Shaping a nanobody against a bacterial DUF3846 protein

The site on this bacterial DUF3846 domain-containing protein posed a problem of mixed chemistry. Leucines, a proline and a phenylalanine lay among glutamates and an arginine, largely on loops. A binder has to cover such nonpolar groups without stripping water from their polar neighbors and leaving them unpaired.

Target sequence: MTTAIKITPAGEIDTIRIDELPDYQREIGGWVAELRLTNGHALLVDEEAGLKVTEPNLLASLYLTEHGRSALLFSTALIVGLHPRTGEWIDVAPDVDEQLRAIAAQI

Starting nanobody sequence: EVQLVESGGGLVQPGGSLTLSCAASGFTFSPDFEAWYRQAPGKKRELVAYISNDGSSTYMKSVKGRFTISRDNAKNSVYLQMNSLRAEDTAVYYCAAFNPRINLDYWGQGTLVTVSS

The two are predicted to dock like this:
Amino acid sequence: MTTAIKITPAGEIDTIRIDELPDYQREIGGWVAELRLTNGHALLVDEEAGLKVTEPNLLASLYLTEHGRSALLFSTALIVGLHPRTGEWIDVAPDVDEQLRAIAAQI
Amino acid sequence: EVQLVESGGGLVQPGGSLTLSCAASGFTFSPDFEAWYRQAPGKKRELVAYISNDGSSTYMKSVKGRFTISRDNAKNSVYLQMNSLRAEDTAVYYCAAFNPRINLDYWGQGTLVTVSS
């Protein structure tokens, strides 16, 4: 069980618990691509988002800009922690939800 | 080769107006999304506004009601009309284009806007 934060293109923020790869694929709605961030976390997104989604996930995109690079993302996104030695997906840090809500207030 | 070229930057007084233009060339098809970003000295580059292929636009709270993004597909150009300018709008403004279907993004070189008395 890994605690992740789900961000939808509609701007919804949900803390979820995920067990196995098929659960990640279900929440994202496709094949999982990993975008590593500078803060010990990763954004997990739909590898094929351009085939399915017509609007950006603005909140996820702003999070990527804050902790990585400026780009737009186009799918439901999950935030997970990264183990510093192994790169495994681990529980999201407790303060990420507050960070996301602060960014959302600037939309 | 794909190129985005911004123009229209300059010096303007507080409360003034300025129109930025972004001319795109070298595309084989129109990008689905275009955006303006800005980077003030010592700050991270931040999103200002974007426009979707259906013509809908989204603005960051700091510029909502003062700035307008628009697109002219016939000219392959994107515009940012900036009104009621303030000192905090001083930045290098960058045009960006995104094509989610092939996971490509393109960036211009930037145009400087200075808002000063």

Nothing was measured in the laboratory; all structures and effects on binding were computed. Residues are numbered sequentially along each chain, not by an antibody scheme.

In the starting model, the nanobody's Phe33 in CDR1 rested against target Pro56 and Phe74, and Tyr50 in CDR2 against target Pro56 and Leu58. From CDR3, Phe98 met target Ala71 and Leu72, and Pro100 met target Phe74. The framework took part too, with Tyr37 and Trp107 at target Ser70, Leu47 and Met60 at target Leu62, and Lys44 in a salt bridge with target Glu66. Each step made substitutions in the incumbent, the best nanobody so far.

The first step paired Phe33Tyr with Tyr50Phe, and predicted binding was looser than the incumbent's. In effect, a hydroxyl moved from one ring beside target Pro56 to the other. The variant could not be placed reliably on the target, so its contacts were unknown and neither substitution could be singled out.

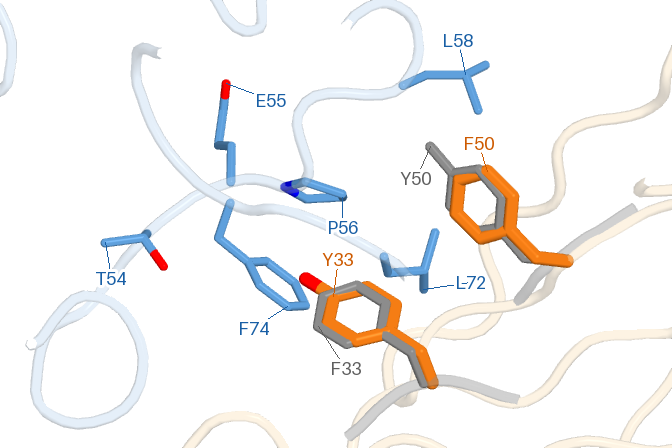
Phe33Tyr and Tyr50Phe near target Pro56, Leu58 and Phe74, with old side chains in gray, new ones in orange and target residues in blue. Throughout, dashed lines are the polar contacts of just the one model drawn; only those that persist from model to model count as bonds in the text.

Given Phe33Leu and Tyr50His, the variant was expected to fall far short of the incumbent in binding. Both side chains at target Pro56 became smaller, and histidine offered a more polar ring to target Leu58. Poorer nonpolar coverage was a plausible cause, though no dependable model of the complex emerged to confirm it.

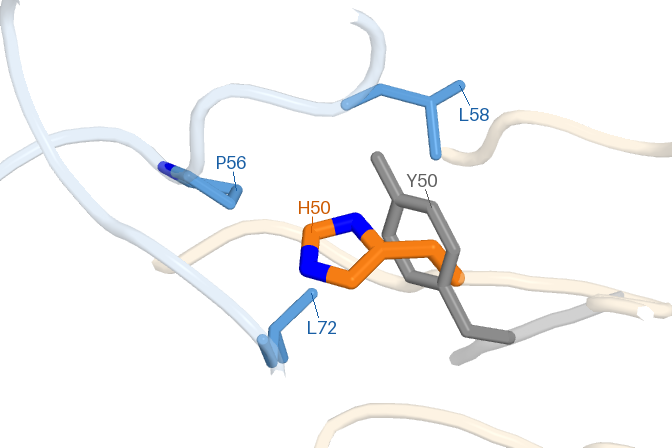
Tyr50His with target Pro56, Leu58 and Leu72.

The predicted grip of the Phe98Leu and Asn103Lys variant was much looser than before. Phe98 had covered target Ala71 and Leu72, whereas Asn103 had no lasting partner. The new arrangement was uncertain, and the lost ring, the added positive charge or both could have been responsible.

Actually placed in sequence, that pair came fourth; the third step was Tyr50Pro with Pro100Gly, and with it the modelled hold on the target was about unchanged. Pro50 only grazed target Leu58 and Leu72. Gly100 gave up target Phe74 but formed a main-chain hydrogen bond with the backbone of target Gly50, while binder Arg45, Thr58 and Ile102 gained contacts. These gains may have offset the loss of the tyrosine ring.

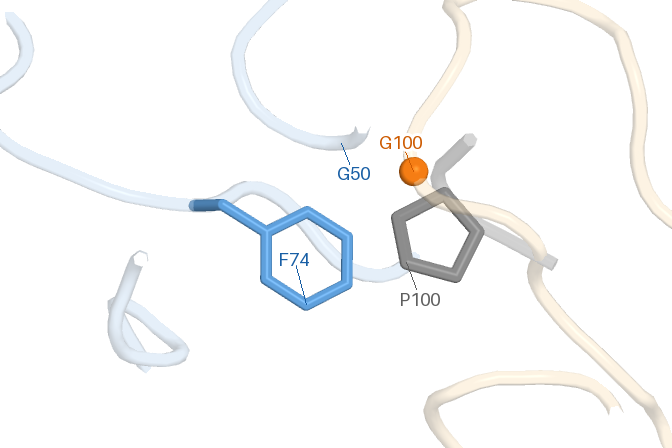
Pro100Gly with target Gly50 and Phe74.

The fourth step, Phe98Leu with Asn103Lys, was therefore also made on the starting nanobody, which remained the incumbent after that large predicted loss.

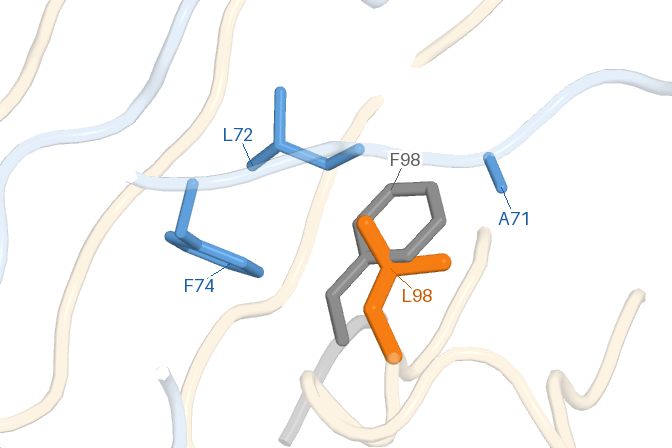
Phe98Leu with target Ala71, Leu72 and Phe74.

Next came Tyr50Phe with Pro100Tyr, computed to bind far more loosely than the incumbent. The ring at target Pro56 and Leu58 lost its hydroxyl, and a bulky ring replaced the compact proline at target Phe74. No binding geometry could be trusted, so crowding at position 100 was only one possible explanation.

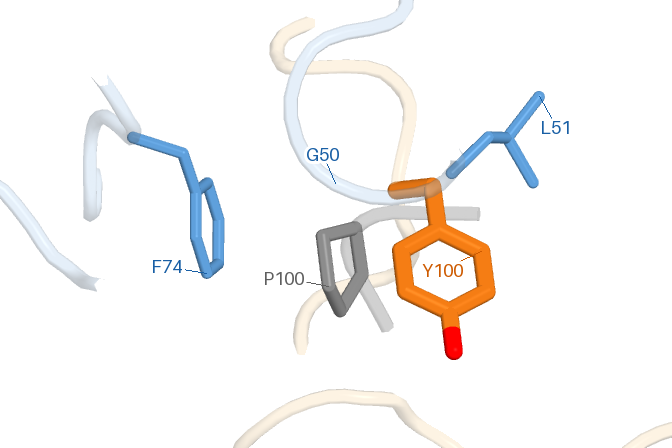
Pro100Tyr with target Gly50, Leu51 and Phe74.

Given Tyr50Asp alone, binding was expected to fall well below the incumbent's. Here the loss could be assigned to one position. Although the variant found no convincing placement, a short carboxylate would presumably be a poor replacement for a ring against target Pro56 and Leu58, whose side chains cannot compensate a charge for losing its water.

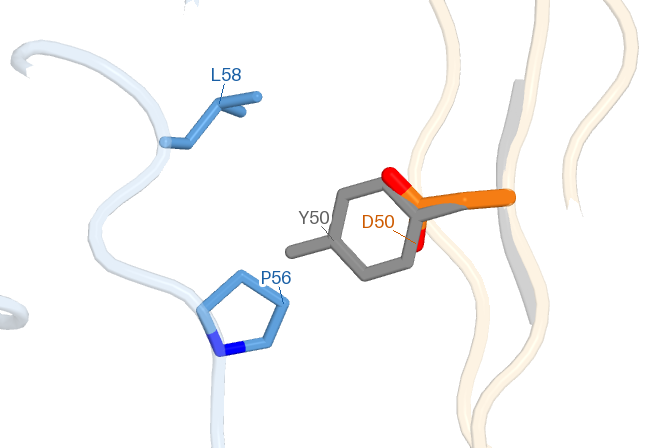
Tyr50Asp, laid onto the earlier design's pose, with target Pro56 and Leu58.

The Phe33Val and Pro100Leu variant's predicted grip was much weaker than before. Both original residues had touched target Phe74, and now one shrank while the other grew. With the complex unresolved, the result counted against the pair without showing what either did alone.

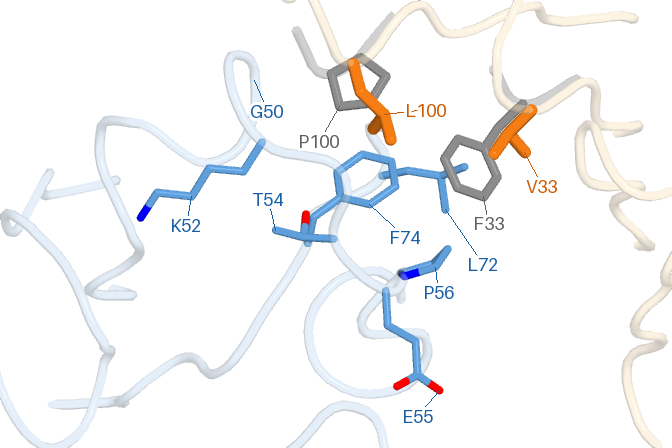
Phe33Val and Pro100Leu with target Gly50, Pro56, Leu72 and Phe74.

With Phe33Glu and Ser52Leu, the modelled hold loosened sharply. Ser52 had made no steady contact, but Phe33 had lain against target Pro56 and Phe74. A charge in that nonpolar setting was the likelier culprit, an inference from chemistry alone because the variant's position was unsettled.

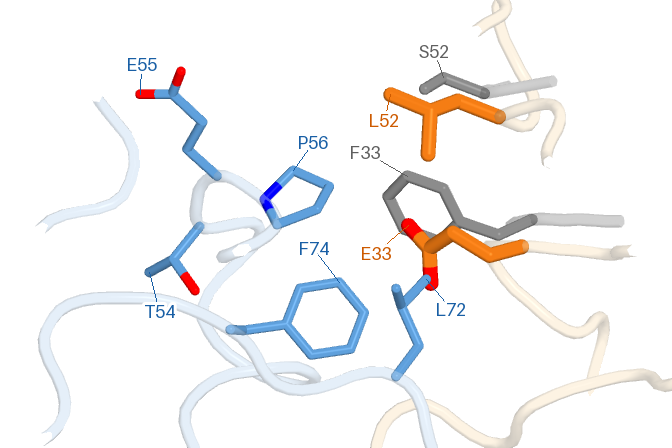
Phe33Glu and Ser52Leu with target Glu55, Pro56 and Phe74.

Asn53Leu, in CDR2, was predicted to bind more tightly than the incumbent. Neither asparagine nor leucine made a persistent contact with the target, so the contacts did not explain the gain. The variant became the incumbent, and Leu53 was carried forward.

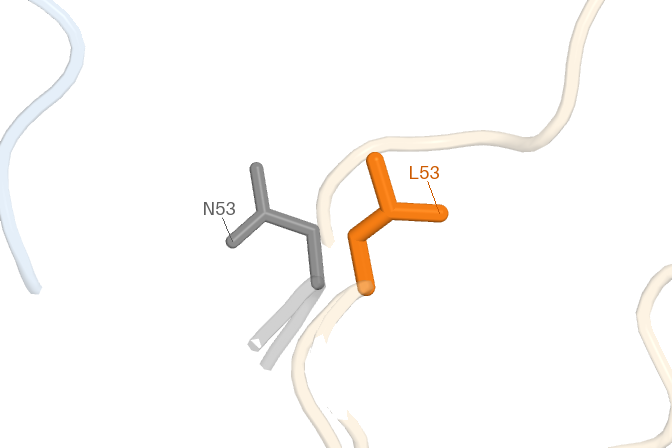
Asn53Leu, with no target residue close enough to be drawn.

Given Asp32Tyr and Pro100Ala, the variant was expected roughly to equal the incumbent. Tyr32 reached target Gly50, where the aspartate had had no regular partner. Ala100 traded target Phe74 for Leu51 and bonded to the Gly50 backbone, and binder Arg101 formed a salt bridge with target Glu48. Framework contacts with target Gln106 were lost, however. The rearrangement brought no net benefit and was not kept.

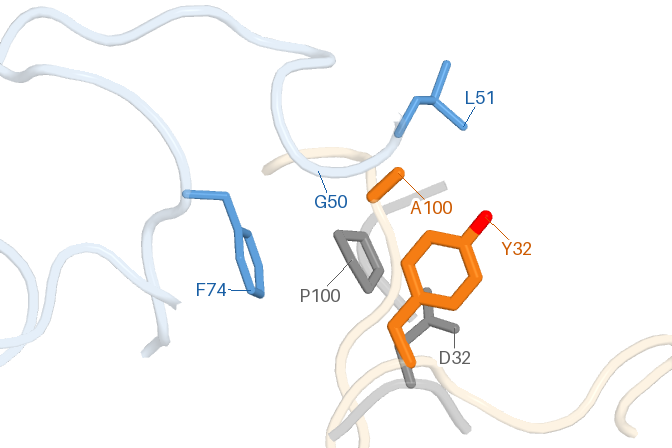
Pro100Ala and Asp32Tyr with target Gly50, Leu51 and Phe74.

The computed grip of the Tyr50Asn and Pro100Gly variant was far looser than before. Its contacts could not be assigned. Since Gly100 had been tolerated alongside Pro50, suspicion fell on asparagine, which, like aspartate, offered a small polar group where tyrosine had covered target Pro56 and Leu58.

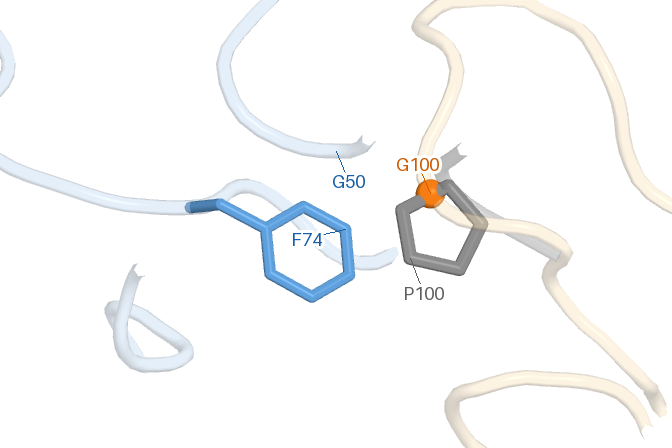
Pro100Gly beside target Gly50 and Phe74.

With Phe33Ile and Phe98Trp, the predicted hold weakened greatly. A branched chain replaced the ring at target Pro56 and Phe74, and a larger indole replaced the ring at target Ala71 and Leu72. No reliable complex was obtained, but keeping both positions hydrophobic was evidently not enough, and shape may have mattered.

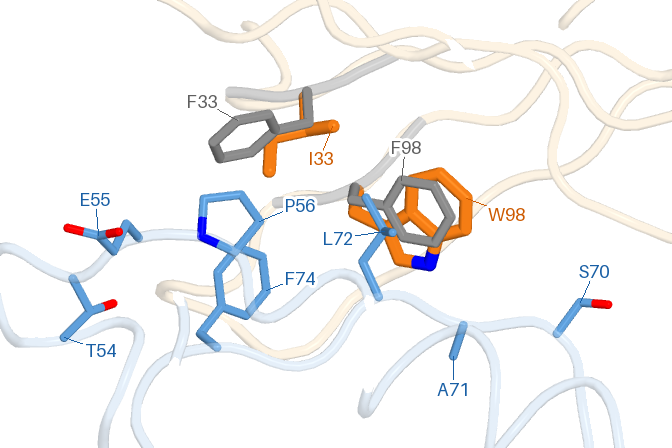
Phe33Ile and Phe98Trp with target Pro56, Ala71, Leu72 and Phe74.

Phe98Tyr with Asp105Gln gave looser predicted binding than the incumbent. The ring at 98 exchanged target Ala71 and Leu72 for Gly50 and Phe74. Binder Asp105 had only brushed target Arg69, whereas Gln105 lay against target Ala71 and hydrogen-bonded to the Leu72 backbone. A polar amide may have covered this stretch less well than phenylalanine had.

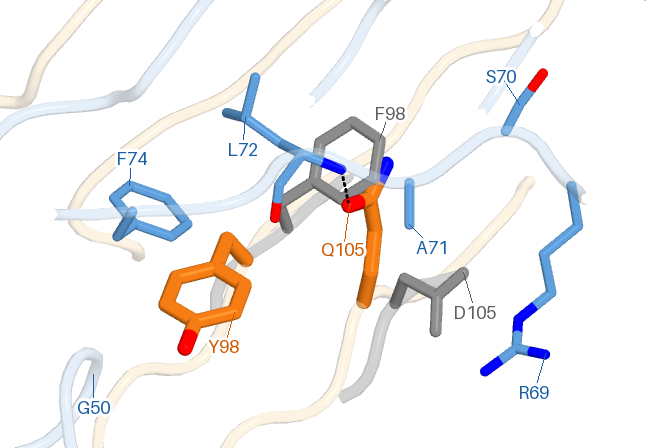
Phe98Tyr and Asp105Gln with target Gly50, Arg69, Ala71, Leu72 and Phe74.

Given Glu34Met and Pro100Gly, the variant was expected to surpass the incumbent in binding. Position 34 made no sustained contact before or after. Gly100 left target Phe74 and bonded backbone to backbone with target Gly50, Ile102 settled against target Val45 and Glu47, and Asn103 hydrogen-bonded to target Arg69, although contacts with target Gln106 disappeared. Glycine, flexible and bearing the amide hydrogen that proline lacks, may have let CDR3 fit more closely, but Met34 could also have helped indirectly. Both entered the incumbent.

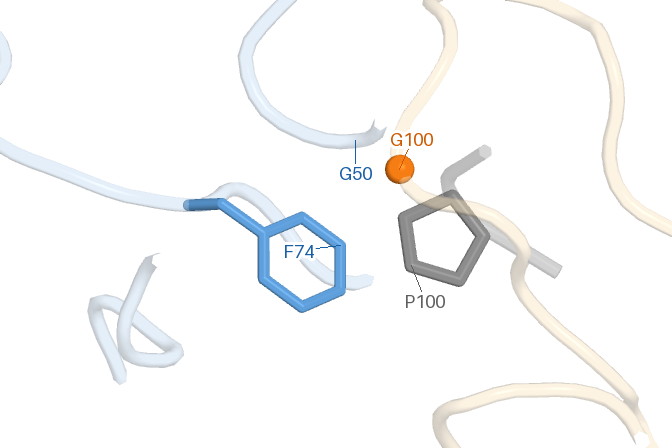
Pro100Gly near target Gly50 and Phe74.

The Asn99Leu and Asp105Gln variant's modelled grip was looser than before. Position 99 merely swapped a glancing contact with target Gly50 for one with Leu51. Binder Asp105 had by now formed a salt bridge with target Arg69, which glutamine abandoned for target Ala71 and Leu72. Asn103 also lost its bond to that arginine. Both variants containing Gln105 had fallen behind, which suggested that the charge was useful, though it was never removed alone.

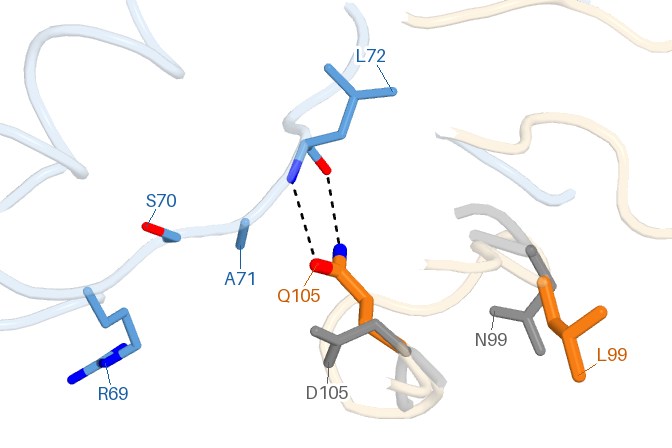
Asp105Gln and Asn99Leu with target Arg69, Ser70, Ala71 and Leu72.

With Pro31Asp and Phe33Val, the predicted hold tightened. Position 31 had no stable contact in either form. Phe33 had been touching target Pro56, Leu72 and Phe74, and valine kept only Phe74, but binder Tyr50 and Ser52 gained hydrogen bonds to target Glu55, and Leu47 reached target Leu72. The smaller side chain perhaps let CDR2 approach. Val33 had fared badly alongside Leu100, so its value may have depended on its neighbors. Both substitutions were carried forward.

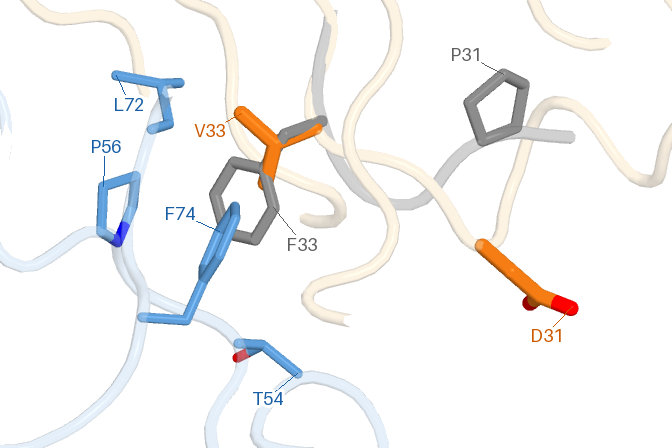
Phe33Val and Pro31Asp with target Thr54, Pro56, Leu72 and Phe74.

Ser56Lys was probably indistinguishable from the incumbent in predicted binding. The serine had scarcely reached target Glu55, while lysine lay along it and formed a salt bridge. Such a bridge may only repay the cost of dehydrating its charges and ordering a long side chain. The incumbent stayed.

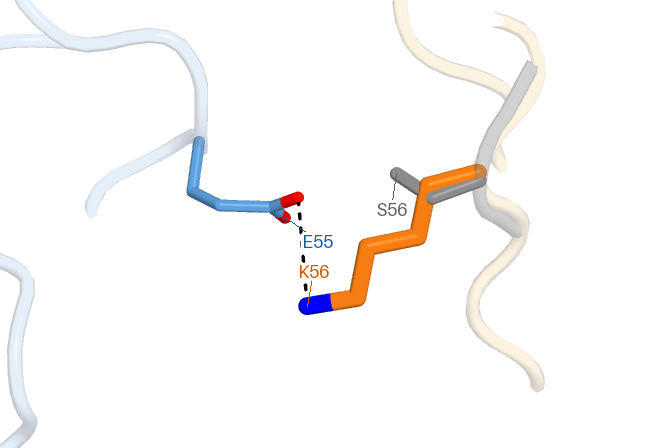
Ser56Lys with target Glu55.

Given Ser52Leu, the variant was expected to bind about as well as the incumbent. The hydrogen bond to target Glu55 gave way to nonpolar contact with target Pro56, and binder Lys44 lost its bond to the backbone of target Glu66. The exchange appeared even, and Ser52 was retained.

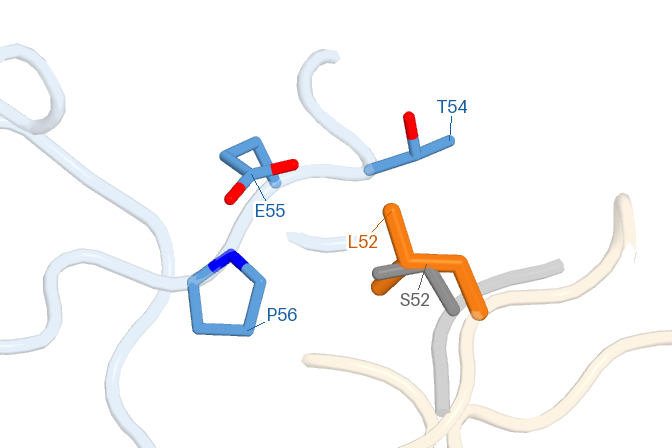
Ser52Leu with target Thr54, Glu55 and Pro56.

The Leu53Tyr variant's computed grip was no clearly tighter or looser than before. Unlike leucine, tyrosine engaged the target, lying against Thr54 and hydrogen-bonding to it. Meanwhile binder Ser52 lost target Glu55 and Leu47 lost target Leu72, which may have cancelled the gain. Leu53 remained.

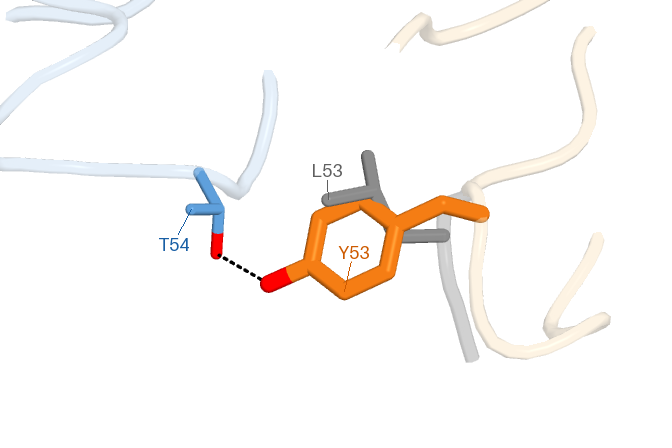
Leu53Tyr with target Thr54.

The best design overall carried Pro31Asp, Phe33Val, Glu34Met, Asn53Leu and Pro100Gly. It ranked far above the start in predicted binding, and its interface was modelled with moderate confidence.

Final nanobody sequence: EVQLVESGGGLVQPGGSLTLSCAASGFTFSDDVMAWYRQAPGKKRELVAYISLDGSSTYMKSVKGRFTISRDNAKNSVYLQMNSLRAEDTAVYYCAAFNGRINLDYWGQGTLVTVSS

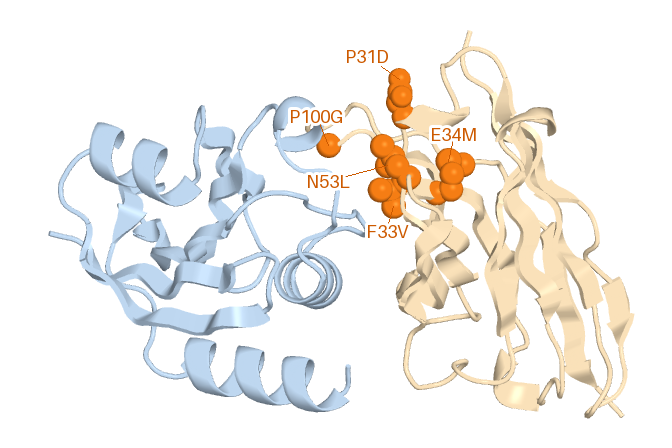
The whole final complex, with the target in pale blue, the binder in pale orange and side chains that differ from the start as orange spheres.

For this target, the predictions favored a nonpolar center of well-matched shapes: binder Phe98 over target Ala71, Leu72 and Phe74, Val33 beside target Phe74, and Tyr50 over target Pro56 and Leu72. In CDR3 they favored glycine at 100, bonded to the backbone of target Ala49 and Gly50, with hydrophobic Ile102 against target Leu35, Val45 and Glu47. Polar partners surrounded this center, with the hydroxyls of Tyr50 and Ser52 at target Glu55, and Asn103 and acidic Asp105 at target Arg69. The framework supplied Tyr37, Arg45 and Trp107 at target Ser70, Lys44 at target Glu66, and Leu47 and Met60 on target leucines. Leu53 was favored without any steady contact, while the separate contributions of Asp31 and Met34 stayed unknown.

The predictions argued against small polar or acidic residues at binder position 50. Less directly, because these came in pairs, they argued against a charge at 33, bulk at 100, and replacing Phe98 or Asp105. Extra contacts from positions 53 and 56 brought no clear predicted gain.